# Nanobody mutations against a Bacillota GST N-terminal domain-containing protein

Target: MFQMVGADWCDKCRKAKRVLQEKGLWEQIEYIDYDTPAGKKLAAQLGAEHIPFFVDQGELVEYVGQILHKLTEANLKKSLGLGGGEVFQ

Starting nanobody, numbered sequentially along the chain: QVQLQESGGGLVQAGGSLRLSCAASGSTSGINYVGWYRQAPGKQRELVAAIFSNGITLYANSVKGRFTISRDNAANTVYLQMNSLKPEDTAVYYCNVIELLGPSDFNDYWGQGTQVTVSS

The two are predicted to dock like this:
């Protein structure tokens, strides 16, 4: 499960969402509004200093590029079913 | 800013090969991701292959064993070697680049596309 913490007023957050949607990766994201108790709690617990930030099973992932590996791999695994989803290299 | 030039498309018979190139110019030091996508008429654009700055490569199942993505950092160019081509591979192929600008910021660039047509 992947999460993105962001806000509608945040230009970078809207860009990240649009780009992930264009790549068909947004379906794997649980969006959490930073301006809610849940969003603020995650930012504090993980030490996030900016939005957007991503969370992979409770771990902070700060850069869109870093989450792209995880999302792309997971998406290809889903397309192949469970038997074909191993990362090459 | 990054500028992309795709090349290498064309008409080829089934079983043949083509090599696509995506040459990047401008400020390329922040490139983190290069992906090849394709779009056939009436279908959605789909990821074919990707290469990340750490060297990891990923492939769609439909092209595994036939296509190879590679990178020449000196030339700022990413290649897609397409072997054993099938009519089903006919599509416009697009190069996509993600340039990281900072922790929460990036640029997303798309090439103009190059047509690949595989005749039976």
């Amino acid at each position: 499960m992947f999460q993105m913490v962001g806000a509608d007023w945040c230009d970078k957050c809207r860009k990240a969402k649009r780009v992930l949607q264009e790549k068909g990766l947004w379906e794997q994201i649980e969006y959490i509004d930073y301006d809610t108790p849940a969003g603020k709690k995650l930012a504090a617990q993980l030490g996030a200093e900016h939005i957007p930030f991503f969370v992979d099973q409770g771990e902070l992932v700060e850069y869109v590029g870093q989450i792209l590996h995880k999302l792309t791999e997971a998406n290809l695994k889903k397309s192949l079913g469970l038997g074909g989803g191993e990362v090459f290299q | 800013q990054v500028q992309l030039q795709e090349s290498g498309g064309g008409l080829v018979q089934a079983g043949g090969s083509l090599r696509l190139s995506c040459a990047a110019s401008g400020s390329t030091s922040g490139i983190n991701y290069v992906g090849w996508y394709r779009q056939a008429p009436g279908k959605q654009r789909e990821l074919v292959a990707a290469i990340f700055s750490n060297g990891i490569t990923l492939y769609a199942n439909s092209v595994k064993g036939r296509f190879t993505i590679s990178r020449d950092n000196a030339a700022n160019t990413v290649y897609l070697q397409m072997n054993s081509l099938k009519p089903e591979d006919t599509a416009v192929y697009y190069c996509n680049v993600i340039e990281l600008l900072g922790p929460s910021d990036f640029n997303d660039y798309w090439g103009q596309g190059t047509q690949v047509t595989v005749s039976s």

All structures and effects on binding described here are computed, not measured.

## I56→S + L58→P + G102→S

This mutant is likely a better binder than the starting design and becomes the parent. In CDR2, S56 hydrogen-bonds to target E73, replacing an isoleucine that only grazed the target. P58 keeps leucine's contact with target L76 but gives up T72 and E73. In CDR3, S102 just brushes target Y63, as glycine did. The pose also shifts, so no single mutation can take the credit.

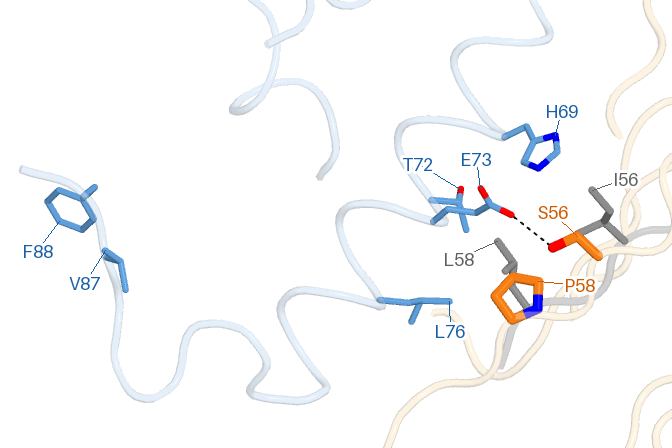
L58→P and I56→S near target H69, T72, E73 and L76, with old side chains gray, new ones orange and target residues blue. Only one of the repeated predictions is pictured each time, with dashes for its possible hydrogen bonds; some don't hold up in repeat predictions, and the text doesn't count them.

## P58→I + P103→N

Once P58→I + P103→N is introduced, the nanobody is predicted to bind more weakly. The pose moves, and I58 meets target H69 and T72 instead of L76. N103 still lies against target Y63 but loses the backbone hydrogen bond to V64. Proline may hold CDR3 in a useful shape, though either mutation could be responsible.

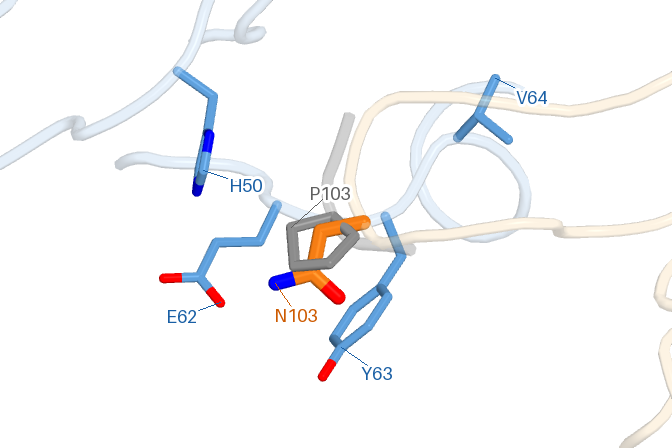
P103→N beside target H50, E62, Y63 and V64.

## I98→Y + L100→N

This CDR3 mutant loses predicted affinity. Y98 adds target G65 to isoleucine's contact with L68, while N100 stays on target Y63 and hydrogen-bonds to the G65 backbone. These contacts look reasonable and do not explain the loss.

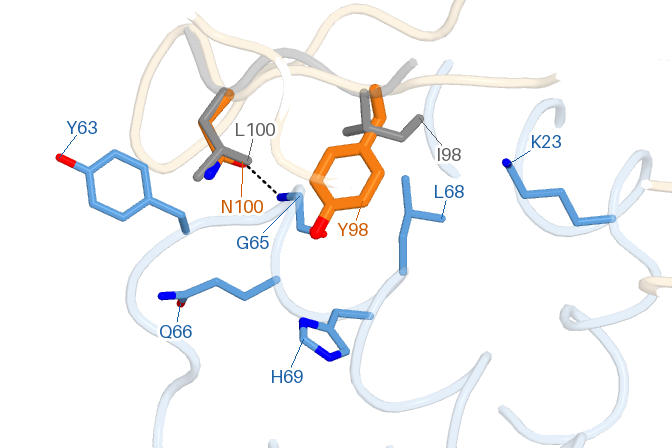
I98→Y and L100→N with target K23, Y63, G65 and L68.

## P58→L + E99→Q

Set against the parent, this mutant is modelled as a stronger binder and is carried forward. The restored leucine spans T72, E73 and L76 on a target helix, where proline reached only L76. Binder position 99 makes no lasting contact with either side chain. Fuller packing at 58 is a plausible cause, but removing the charge at 99 may also contribute.

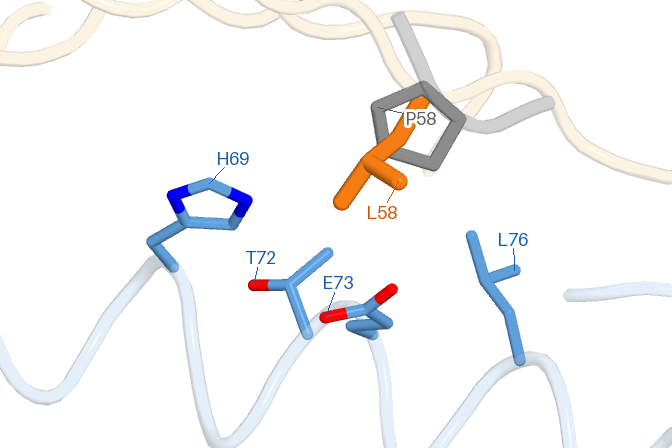
P58→L against target H69, T72, E73 and L76.

## L100→D

Placed in the parent, L100→D shifts predicted binding favorably and is kept. Leucine rested on target Y63 and G65. Aspartate retains Y63 and hydrogen-bonds to the backbone of V64 and G65. These are the first residues of a target helix, where unpaired backbone NH groups typically welcome a carboxylate, which probably explains the gain.

The rest of CDR3 adjusts. Binder S104 gains hydrogen bonds to the backbone of target P52 and E62. Binder P103 loses its backbone bond to V64, and the salt bridges from binder D105 and D108 to target K15 and K23 disappear.

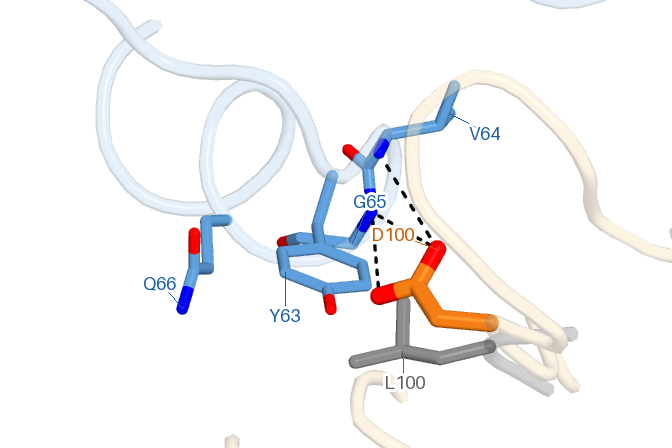
L100→D beside target Y63, V64, G65 and Q66.

## N32→I + S56→Q

This mutant is likely a poorer binder than the parent. In CDR1, I32 presses on target G65, which asparagine only skimmed. Q56 keeps the hydrogen bond that serine now makes to target H69 and adds packing there. However, binder D100 loses its bond to the V64 backbone, so the added bulk may disturb the neighboring polar contact.

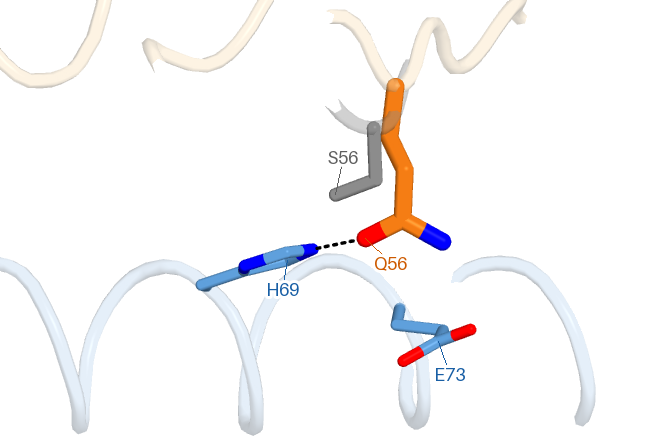
S56→Q near target H69 and E73.

## I98→Y + S102→D + D105→S

With these mutations, the nanobody becomes a weaker binder in the prediction. Isoleucine at 98 touched target K23 and L68, whereas tyrosine spreads over V19, V64, G65 and L68 and bonds to the G65 backbone. D102 makes no steady contact, and S105 gives up target K12. Binder D100 loses Y63 and both backbone bonds, perhaps displaced by the large ring. Both mutants containing Y98 fare worse, though neither isolates it.

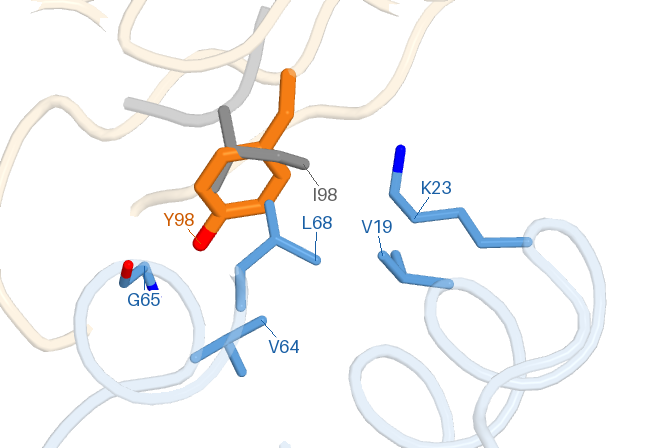
I98→Y among target V19, K23, V64, G65 and L68.

## N54→S

The N54→S mutant keeps its predicted affinity, and the parent is unchanged. This CDR2 asparagine only grazes target H69, and serine makes no steady contact, so little seems to be at stake. Binder D108 regains its salt bridge to target K23 without evident benefit.

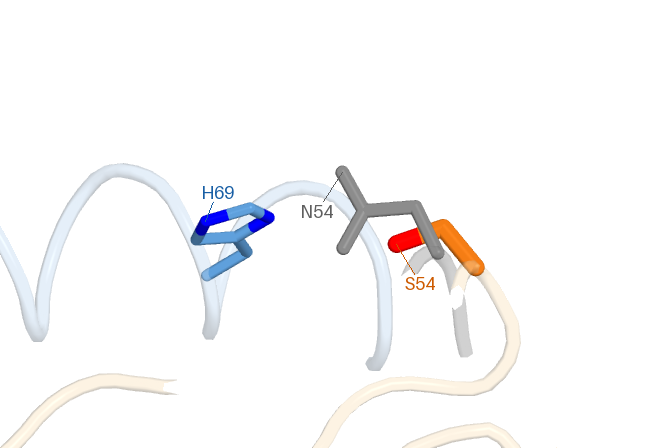
N54→S near target H69.

## F52→Y + L58→F

Compared with the parent, this CDR2 mutant is a weaker predicted binder. Y52 stays against target H69 and adds a hydrogen bond to T72. F58 touches only T72, losing leucine's contacts with E73 and L76. The rigid ring may fit this helix face poorly, but the pair alone cannot assign the loss.

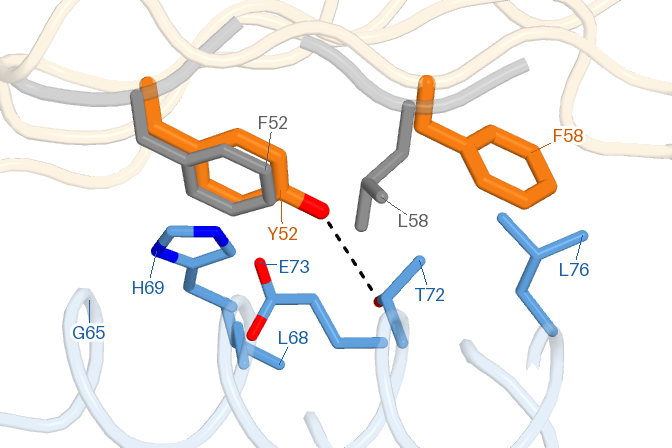
L58→F and F52→Y along target H69, T72, E73 and L76.

## N32→H + L58→F

In the parent, N32→H + L58→F shifts predicted binding very unfavorably. H32, like asparagine, hardly reaches target G65. F58 contacts target T72 and L76 but not E73. Phenylalanine at 58 is now common to two poorer mutants, although these small contact changes do not account for so large a drop.

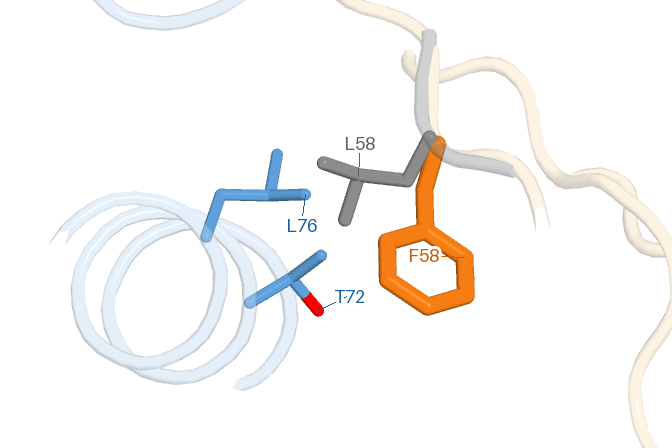
L58→F near target T72 and L76, with the old binder laid onto the new pose.

## S56→G

S56→G is likely on par with the parent, which stays in place. Glycine removes the hydrogen bond to target H69 and offers no replacement, suggesting that this bond contributes little.

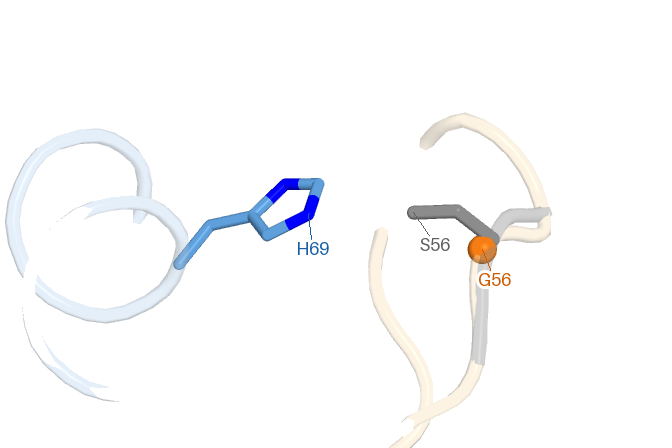
S56→G beside target H69.

## L58→Y

Once L58→Y is introduced, the nanobody is expected to bind less tightly. Tyrosine packs against target H69, T72 and E73 and hydrogen-bonds to H69 and E73, but leaves L76. The new polar contacts apparently do not make up for leucine's aliphatic fit, in keeping with both F58 mutants.

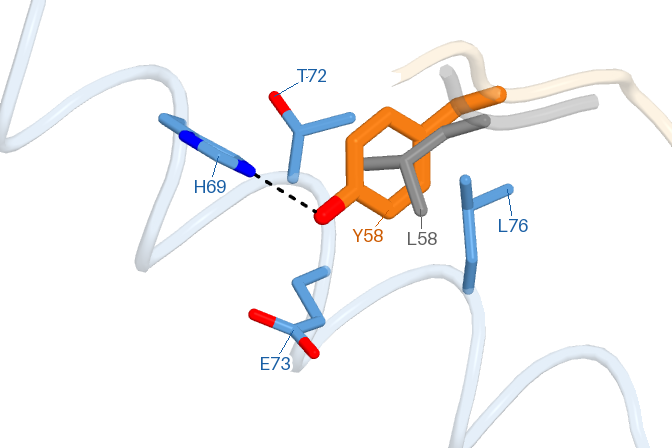
L58→Y against target H69, T72, E73 and L76.

## F106→Y

The F106→Y mutant loses a great deal of predicted affinity. This CDR3 phenylalanine sits among target K15, A16, V19 and V64, with its backbone hydrogen-bonded to K15. Tyrosine keeps most of this and adds bonds to the K15 and A16 backbone, but no longer packs against A16. Binder S104 also loses packing against target P52. The site seems too snug and nonpolar for an added hydroxyl.

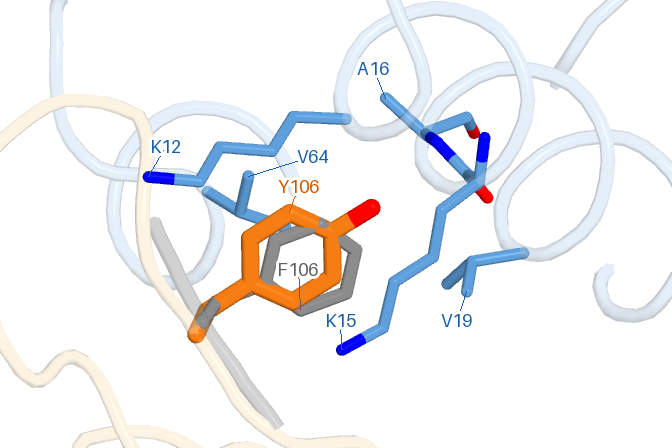
F106→Y among target K12, K15, A16, V19 and V64.

## S56→A

Against the parent, S56→A is an equivalent binder in the model and is not adopted. Alanine cannot hydrogen-bond to target H69 and only brushes it. Together with glycine, this suggests that a small residue suffices here, with or without a hydroxyl.

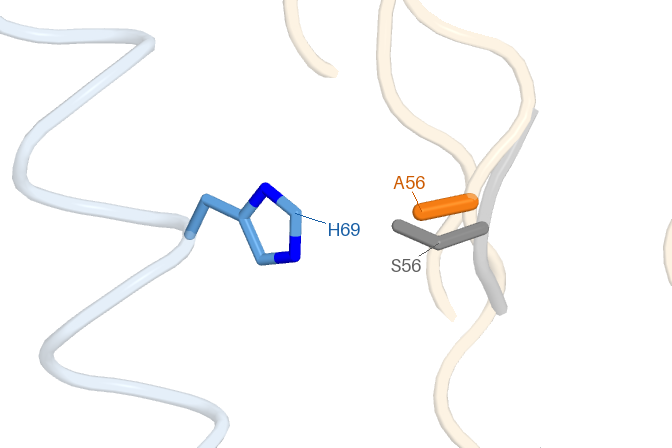
S56→A beside target H69.

## F106→V

F106→V moves predicted binding sharply downward. Valine retains the backbone bond to target K15 but packs only against V64, leaving K15, A16 and V19. Binder D100 also loses its bond to V64. Salt bridges from binder D105 and D108 to target K15 and K23 return without rescuing the mutant. Hydrophobicity alone appears insufficient: the side chain must also fill the site.

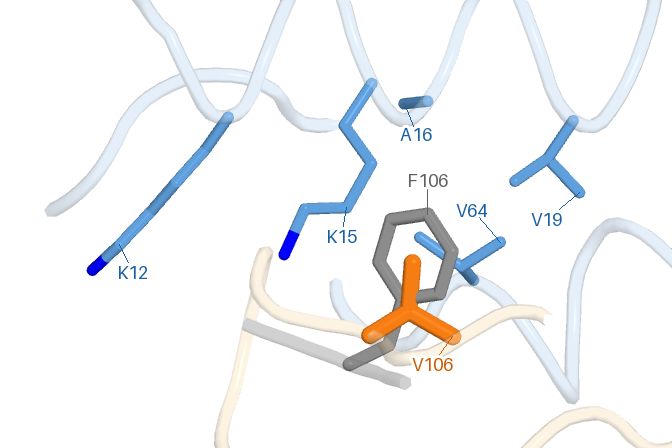
F106→V among target K12, K15, A16, V19 and V64.

## L58→V + D100→L + F106→G

This mutant is likely a far poorer binder than the parent. The model cannot place it reliably, so its contacts are unknown. The mutations shorten the leucine on the target helix, remove the carboxylate at target V64 and G65, and delete the ring beside A16 and V19. Earlier single mutants suggest that the last two changes are both costly.

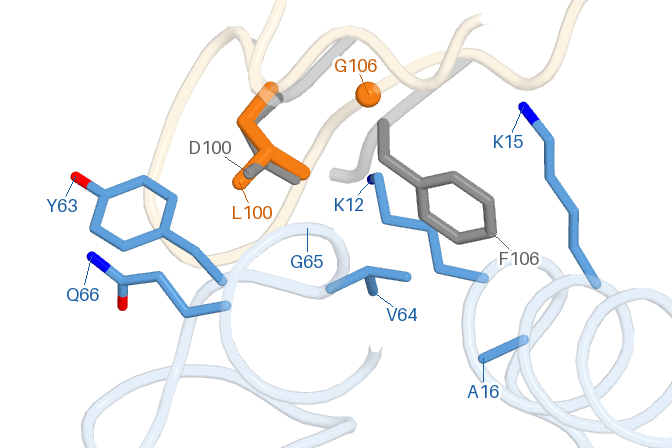
D100→L and F106→G near target K15, A16, V64 and G65, with the mutant laid onto the parent's pose.

## F52→Y

With F52→Y alone, the nanobody becomes a tighter predicted binder, and the mutation is kept. Phenylalanine packed against target H69, while tyrosine extends this to G65 and Q66. Binder Y33 gains contacts with G65 and H69, and framework Y37 with target K23, although binder L58 loses L76 and I98 loses K23. Broader aromatic coverage of the helix probably drives the gain. Because the same parent fared worse with F52→Y + L58→F, that loss now points to F58.

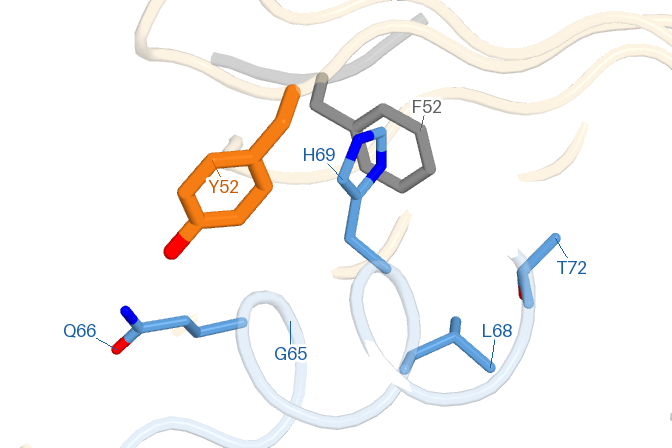
F52→Y beside target G65, Q66, L68, H69 and T72.

## What the predictions favor

The best design carries F52→Y + I56→S + E99→Q + L100→D + G102→S. It is predicted to bind far better than the starting nanobody, with a confidently modelled interface.

Final sequence: QVQLQESGGGLVQAGGSLRLSCAASGSTSGINYVGWYRQAPGKQRELVAAIYSNGSTLYANSVKGRFTISRDNAANTVYLQMNSLKPEDTAVYYCNVIQDLSPSDFNDYWGQGTQVTVSS

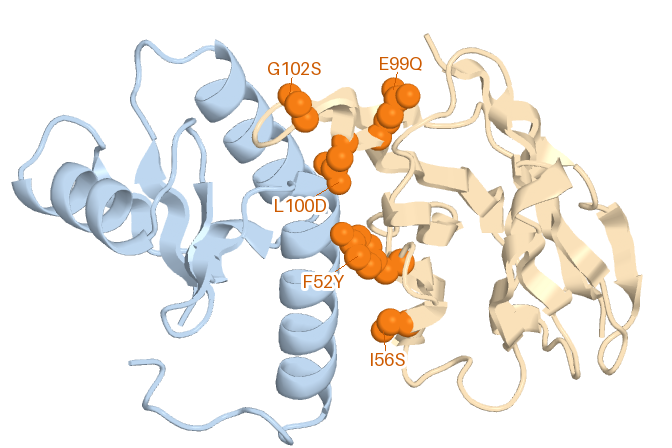
The final complex, with the target pale blue, the binder pale orange and side chains that differ from the start as orange spheres.

The predictions favor two anchors in CDR3. Phenylalanine at 106 fills the site formed by target K15, A16, V19 and V64, where both tyrosine and valine are very costly. Aspartate at 100 outperforms leucine, apparently by bonding to the backbone at the start of the target's V64 helix.

Along that helix, the model prefers tyrosine at binder position 52, beside Y33, and leucine at 58 rather than an aromatic ring. Position 56 accepts serine, alanine or glycine, and 54 tolerates serine. Binder I98 and P103 are sensible to retain, though their replacements were tested only in combination.

The changes to avoid are those that alter the F106 ring or loosen the D100 backbone bonds, as added bulk at 32 or 98 may do. Extra hydrogen bonds and salt bridges elsewhere do not compensate for either in these predictions.